User: The target is a GIY-YIG domain-containing protein from Bacteroidota: MASVYILFSKKLNRYYTGSCLDLSQRLDEHLQGVYPDSFTSKATDWELFLHINDLAYQQARQIELHIKKMKSRTYIENLKKYEDIQTKLIMLYR

The starting nanobody is: EVQLVESGGGLVKPGGSLRLSCAASGFTVSTFQMAWFRQAPGKEREFVSAIYIQGLPRYARSVKGRFTISRDNAKNSLYLQMNSLRAEDTAVYYCAASERNPVFLLPENFDYWGQGTLVTVSS

The predicted pose of the binder on its target:
């Protein structure tokens, strides 16, 4: 089962969206600098803002892409604030 | 006032099991990231396990597969089930909490700490 996750850096005032098969391992990889060219390497104050679990692999990729295409901080903040938006997004890409 | 009180430490033989508890007051455990750290004599405090606000567990590599972190909202408590204990697990274990949900699980990213409970793994 796959996950979509959103990280936030207060230092950068930026969100980062990703998807993965194992969120714990993916967070370890960000910590260890496995992705030195990624935006997440620009700060050390990243917080786990939101995650959506129990997704099919392609569903997670589609949700990640959807969130990235919105290019909207307000949309990201509303995903955390209003659980029904997450539910609708999950259903949209079942 | 936020308070964290650990219990359940003791002496156990290698291969044995022990369950640590951390009773929280002044906040609801599901609203903070909760973590266990440990410190052996002469060493720096090191990460053991954490559970994010959203319920995602994390484990240090040295304990993964042997330790299980959990929380109980009804009892407002955090637990660490430790199985297959080894001499190298001997340490004072600390409960910690953070409102910020940090990805980097370092002691300086946790604002609230318990006093610790001693675990000794010895023949």
């Amino acid at each position: 089962m796959a996950s979509v996750y959103i990280l936030f850096s207060k230092k950068l005032n930026r969100y980062y969206t990703g998807s993965c098969l194992d969120l714990s391992q993916r967070l370890d990889e960000h910590l260890q600098g496995v992705y030195p060219d990624s935006f997440t390497s620009k700060a050390t104050d990243w917080e786990l803002f939101l995650h959506i679990n129990d997704l099919a692999y392609q569903q997670a990729r589609q949700i990640e892409l959807h969130i990235k295409k919105m290019k909207s901080r307000t949309y990201i903040e509303n995903l955390k604030k209003y659980e029904d938006i997450q539910t609708k997004l999950i259903m949209l890409y079942r | 006032e936020v308070q964290l009180v650990e219990s359940g430490g003791g002496l156990v033989k290698p291969g044995g099991s022990l369950r640590l508890s951390c009773a929280a007051s002044g906040f609801t455990v599901s609203t903070f990231q909760m973590a266990w750290f440990r410190q052996a004599p002469g060493k720096e405090r090191e990460f053991v396990s954490a559970i994010y606000i959203q319920g995602l567990p994390r484990y240090a590599r040295s304990v993964k597969g042997r330790f299980t972190i959990s929380r109980d909202n009804a009892k407002n408590s955090l637990y660490l089930q430790m199985n297959s204990l080894r001499a190298e697990d001997t340490a004072v274990y600390y409960c910690a909490a953070s409102e910020r949900n940090p990805v980097f699980l370092l002691p300086e990213n946790f604002d609230y700490w318990g006093q610790g409970t001693l675990v000794t793994v010895s023949s």

Where do they meet?

Expert: All structures and outcomes here are predictions, not measurements, and real binding may differ. Numbering is sequential along each chain, not by an antibody scheme.

The site spans a target helix (L23, S24, L27, D28, L31, Q32), strand residues L7 and E47 through H51, and loop residues T44 and W46. The binder engages it mainly through CDR2 and CDR3.

User: In CDR3, R100 grazes target E47, and N101 hydrogen-bonds twice to target L48's backbone. Should R100Y/N101Y be considered a gain-of-binding variant?

Expert: No, it loses much of its predicted binding and has no reliable pose. Losing asparagine's short polar side chain may contribute, though either substitution could be responsible.

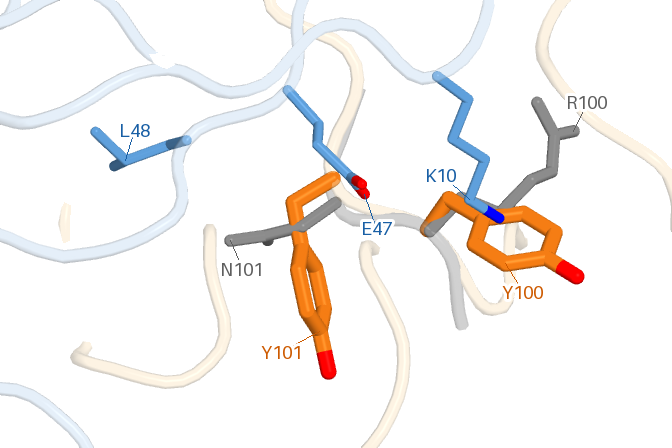
R100Y/N101Y near target E47 and L48, with old side chains gray, new ones orange and target residues blue. These views use one predicted model apiece and draw its polar contacts as dashes; the text counts only contacts that most of the models share.

User: L56 in CDR2 rests against target L23. Does L56I/R100L, which also replaces the arginine near target E47, improve binding, or is it a liability?

Expert: It's a predicted liability. The binder's placement is uncertain, so contacts cannot explain why.

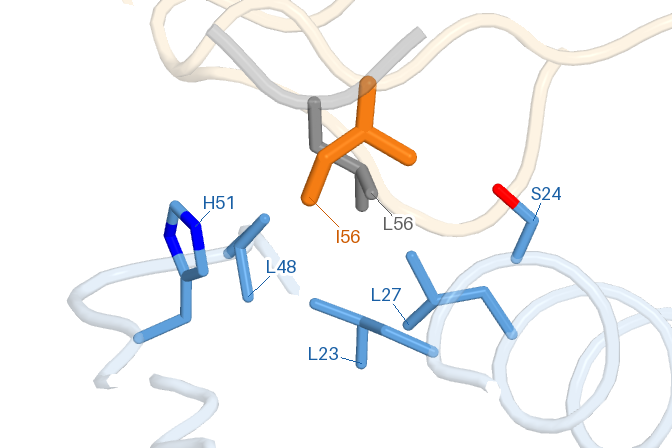
L56I near target L23 and S24.

User: Q54 in CDR2 touches target L48 and H51 and bonds to the L48 and F49 backbone. V103 in CDR3 touches target L7, W46 and E47. Is Q54T/V103Y stronger or weaker than the start?

Expert: Much weaker in the prediction, with no dependable pose. Threonine may be too short for those bonds, or tyrosine too large for valine's space.

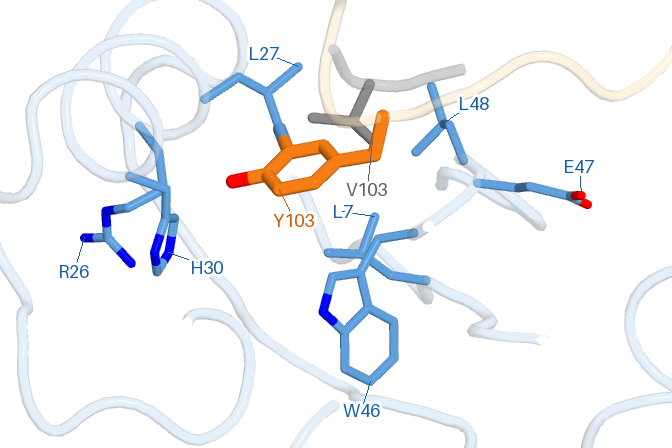
V103Y near target L7, L27 and W46.

User: V103 also pairs backbones with target W46, while neighboring F104 lies against target L31 and T44. Is V103I/F104R a downgrade?

Expert: No, it's a large predicted upgrade and becomes the current lead. I103 keeps valine's contacts and adds target L27, L31 and L48. R104 retains phenylalanine's partners and hydrogen-bonds to target T44's backbone. Fuller hydrophobic packing and the new bond may both help, but this design cannot separate them.

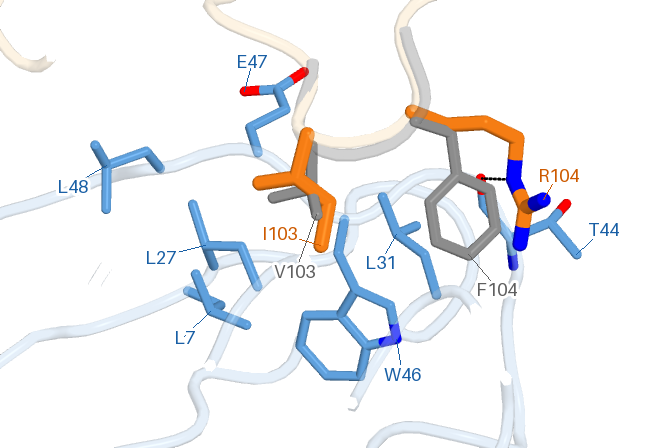
V103I/F104R among target L7, L27, L31, T44 and W46.

User: I only have budget for improvements. In CDR2, Y52 touches target L27 and L48, and P57's backbone bonds to target S24. Does Y52W/P57G qualify?

Expert: It doesn't; predicted binding goes down. W52 keeps the same partners, but G57 loses the bond, and packing disappears between Q54 and target L48 and between R58 and target S24. Glycine may loosen the loop.

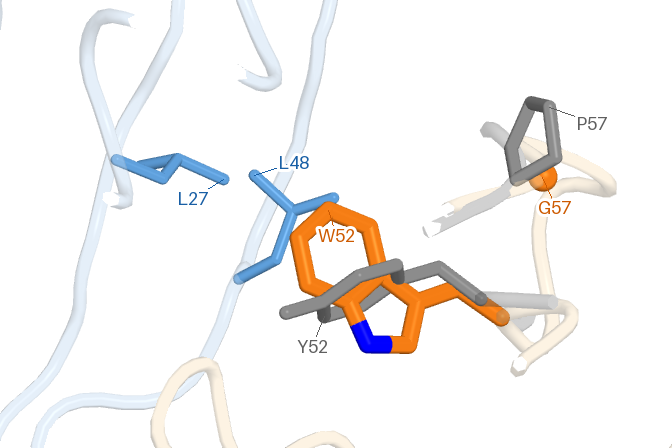
Y52W/P57G with target L27 and L48.

User: L56S/N101G replaces the leucine against target L23 and the asparagine bonded to target L48. Is it a gain-of-binding variant?

Expert: No, modelled binding falls sharply, leaving no trustworthy pose. Serine offers little hydrophobic surface and glycine has no side chain to bond with, so either could hurt.

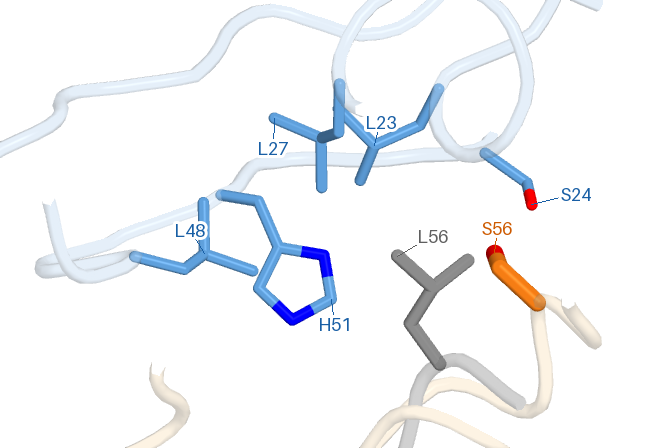
L56S near target L23 and H51.

User: I103 sits among target L7, L27, L31, W46, E47 and L48. Does I103W improve binding, or is it a liability?

Expert: It's a serious predicted liability. No clear pose emerges, probably because tryptophan overfills a hollow that accommodates isoleucine.

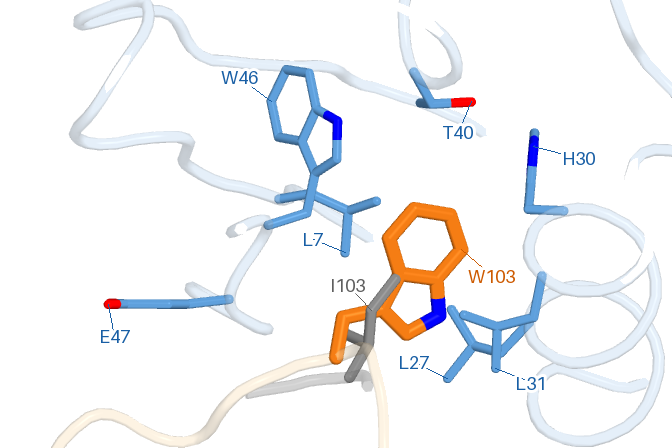
I103W among target L7, L27, L31 and W46.

User: Q33 in CDR1 has no consistent target contact, and P102 in CDR3 only brushes target W46 and E47. Is Q33L/P102S stronger or weaker than the current lead?

Expert: Stronger, by prediction, so both substitutions carry forward. L33 still lacks a steady partner and S102 is as peripheral as proline, so the contacts leave the gain unexplained.

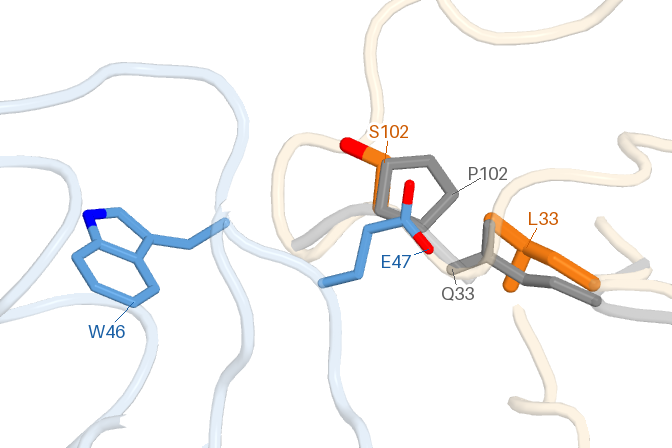
Q33L/P102S with target W46 and E47.

User: R58 in CDR2 touches target S24 and forms a salt bridge with target D28, while S102 skims target W46 and E47. Should R58V/S102L be considered a downgrade?

Expert: Yes, a predicted downgrade. V58 keeps only target S24. L102 packs against target D45 and E47, and binder K64 gains a salt bridge to target D22, but these apparently cannot offset the lost bridge.

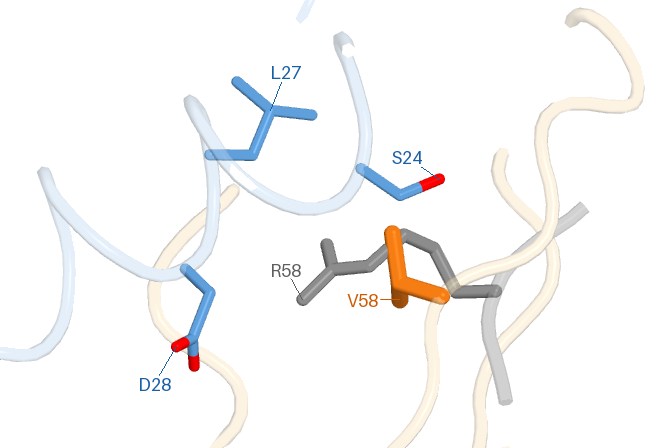
R58V near target S24 and D28.

User: R58Y/I103V alters the partner of target D28 and the isoleucine among the target's leucines. Does it merit my budget?

Expert: It doesn't; expected binding drops. Y58 touches target S24 and D28, with a hydrogen bond replacing the salt bridge, and V103 loses target L7, L27 and L48. Either change could account for the decline.

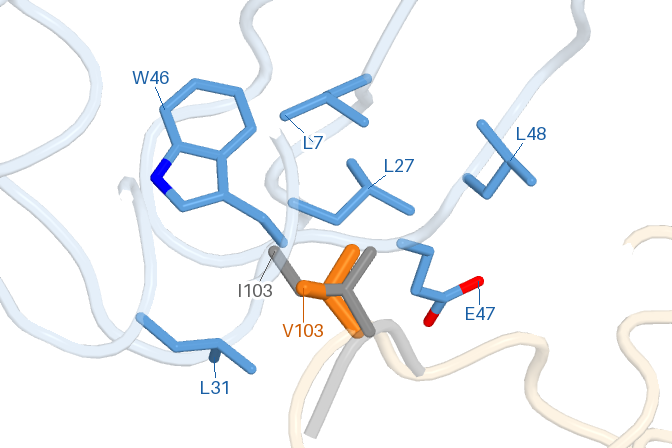
I103V among target L7, L27, L31 and L48.

User: In the current lead, R104 touches only target L31. Is R104I a gain-of-binding variant?

Expert: No, it loses heavily in the prediction. I104 contacts both target L31 and T44, so lost packing is no explanation. Arginine's long polar side chain may better suit the backbone of this target loop.

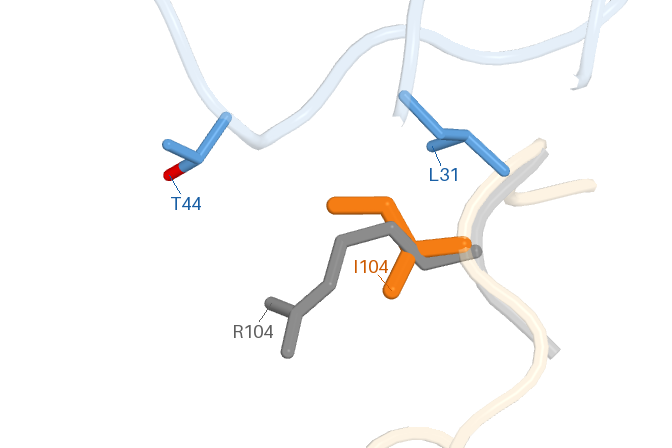
R104I beside target L31 and T44.

User: L56 now touches target L23 and H51, and N101 still bonds twice to target L48. Is L56N/N101Y an improvement or a liability?

Expert: A major predicted liability. N56 keeps leucine's partners, but Y101 retains only the backbone-to-backbone bond, and Q54 lets go of target L48 and F49. A polar group against target L23 and poorer bonding along the strand are both plausible causes.

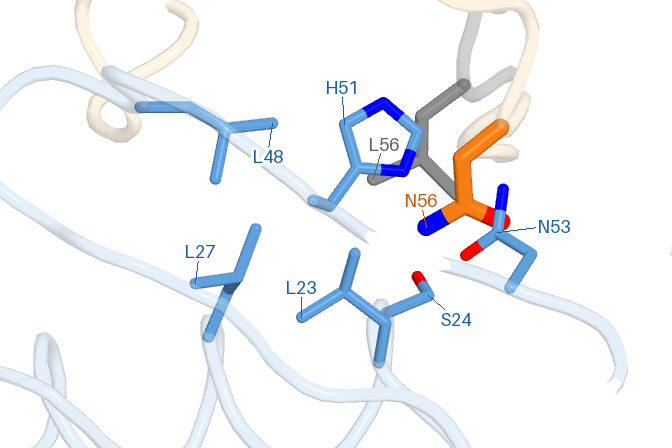
L56N near target L23 and H51.

User: L56W/S102K enlarges the residue against target L23 and H51 and the one skimming target W46 and E47. Is it stronger or weaker?

Expert: Far weaker, as computed, and without a convincing pose. Tryptophan may crowd the helix, though lysine's share is unknown.

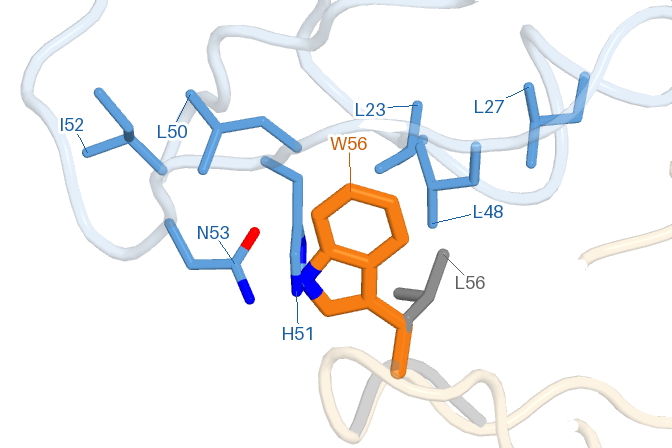
L56W laid onto the earlier design's pose, near target L23, L27 and H51.

User: Y52 lies against target L27 and L48. Is Y52E a downgrade from the current lead?

Expert: No, it's a predicted upgrade and becomes the current lead. E52 gives up target L27, keeps L48, and packs against and hydrogen-bonds to H51. Q54 shifts from target L48 and F49 to touch L50 and bond with H51's backbone, while R100 settles against target E47. The new polar contacts around the histidine probably outweigh the lost aromatic packing.

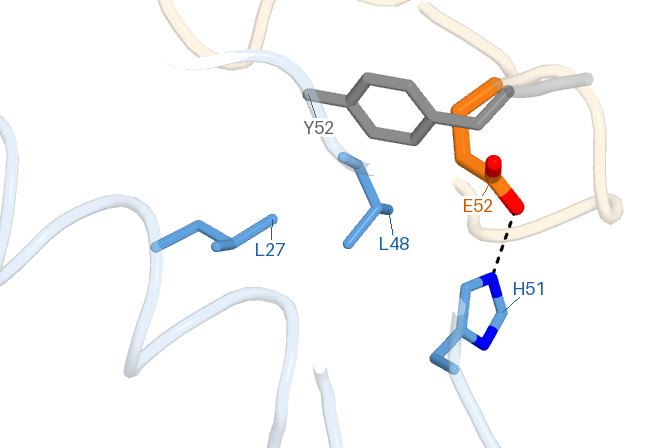
Y52E with target L27, L48 and H51.

User: R58 now lies along target S24 and L27 and bridges to target D28. Does R58Y alone qualify for my budget?

Expert: It doesn't; modelled binding goes down. Y58 keeps only target L27, which suggests that the charge pair matters.

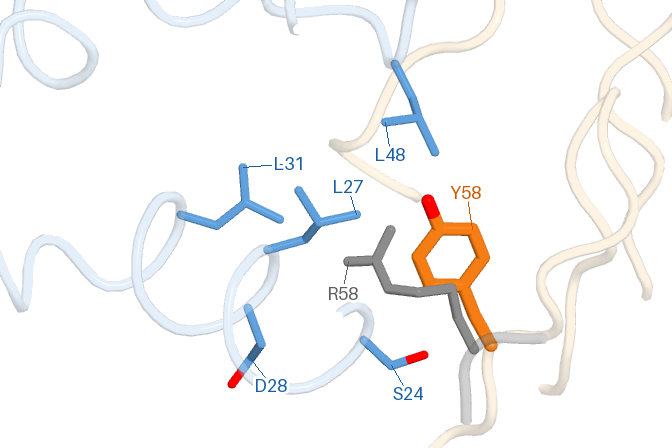
R58Y near target S24, L27 and D28.

User: R58N/I103H replaces that same arginine and the isoleucine amid target L7, L27, L31 and L48. Is it a gain-of-binding variant?

Expert: No, predicted binding falls steeply and the pose is unresolved. Asparagine cannot form the salt bridge, and histidine probably fits poorly among leucines.

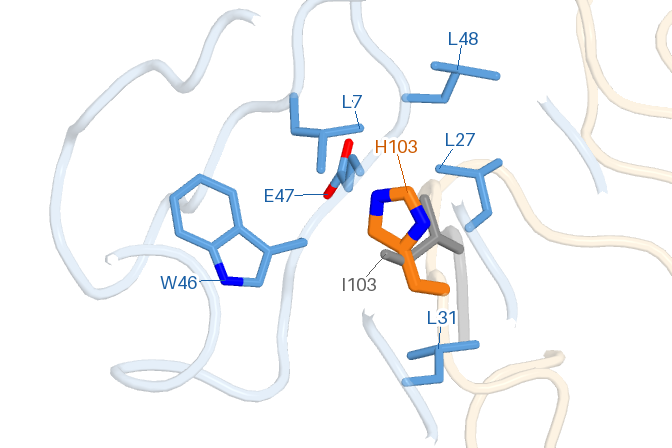
I103H laid onto the earlier design's pose, among target L7, L27, L31 and W46.

User: L56 currently touches target L23 and S24. Does L56D improve binding, or is it a liability?

Expert: It's a severe predicted liability, with no credible placement. The likely cost is stripping water from a charged group beside target L23.

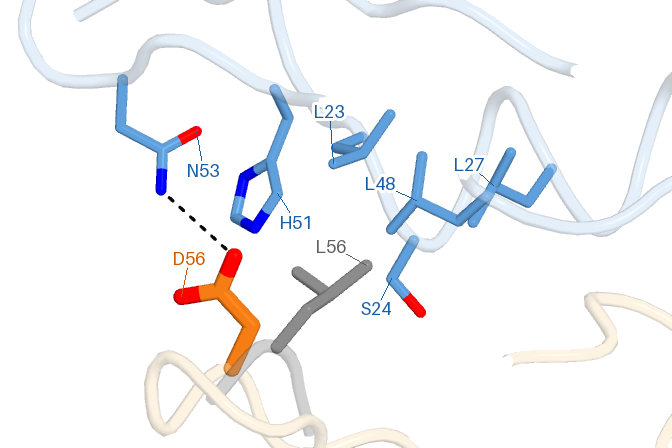
L56D near target L23 and S24.

User: Which design ranks highest overall?

Expert: The Q33L/Y52E/P102S/V103I/F104R design, which has a confidently predicted interface and ranks far above the start: EVQLVESGGGLVKPGGSLRLSCAASGFTVSTFLMAWFRQAPGKEREFVSAIEIQGLPRYARSVKGRFTISRDNAKNSLYLQMNSLRAEDTAVYYCAASERNSIRLLPENFDYWGQGTLVTVSS

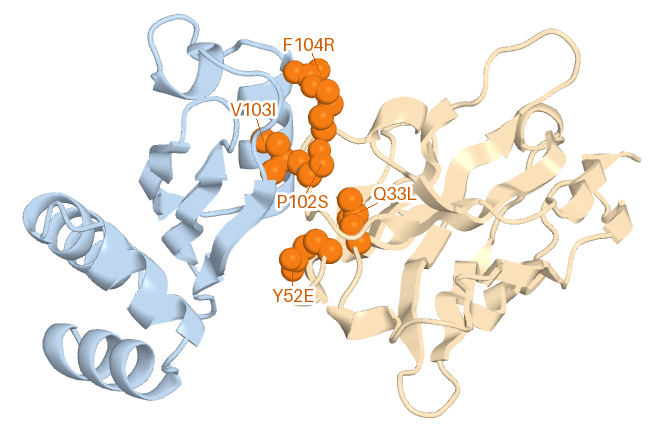
The final complex, with the target pale blue, the binder pale orange and side chains differing from the start as orange spheres.

User: What does this target want from a binder?

Expert: The predictions favor medium-sized aliphatic side chains against the target's leucines: I103 in the hollow between helix and strand, and L56 on target L23. Around them, they favor polar partners: E52 and Q54 for target H51, N101 for target L48's backbone, R58 for target D28, and R104 beside target L31 and T44. The evidence for Q54 and N101 comes from contacts and paired substitutions only, and L33 and S102 are favored together for unclear reasons.

The predictions argue against bulky rings at binder position 103, a negative charge at 56, isoleucine at 104, and giving up the salt bridge at 58.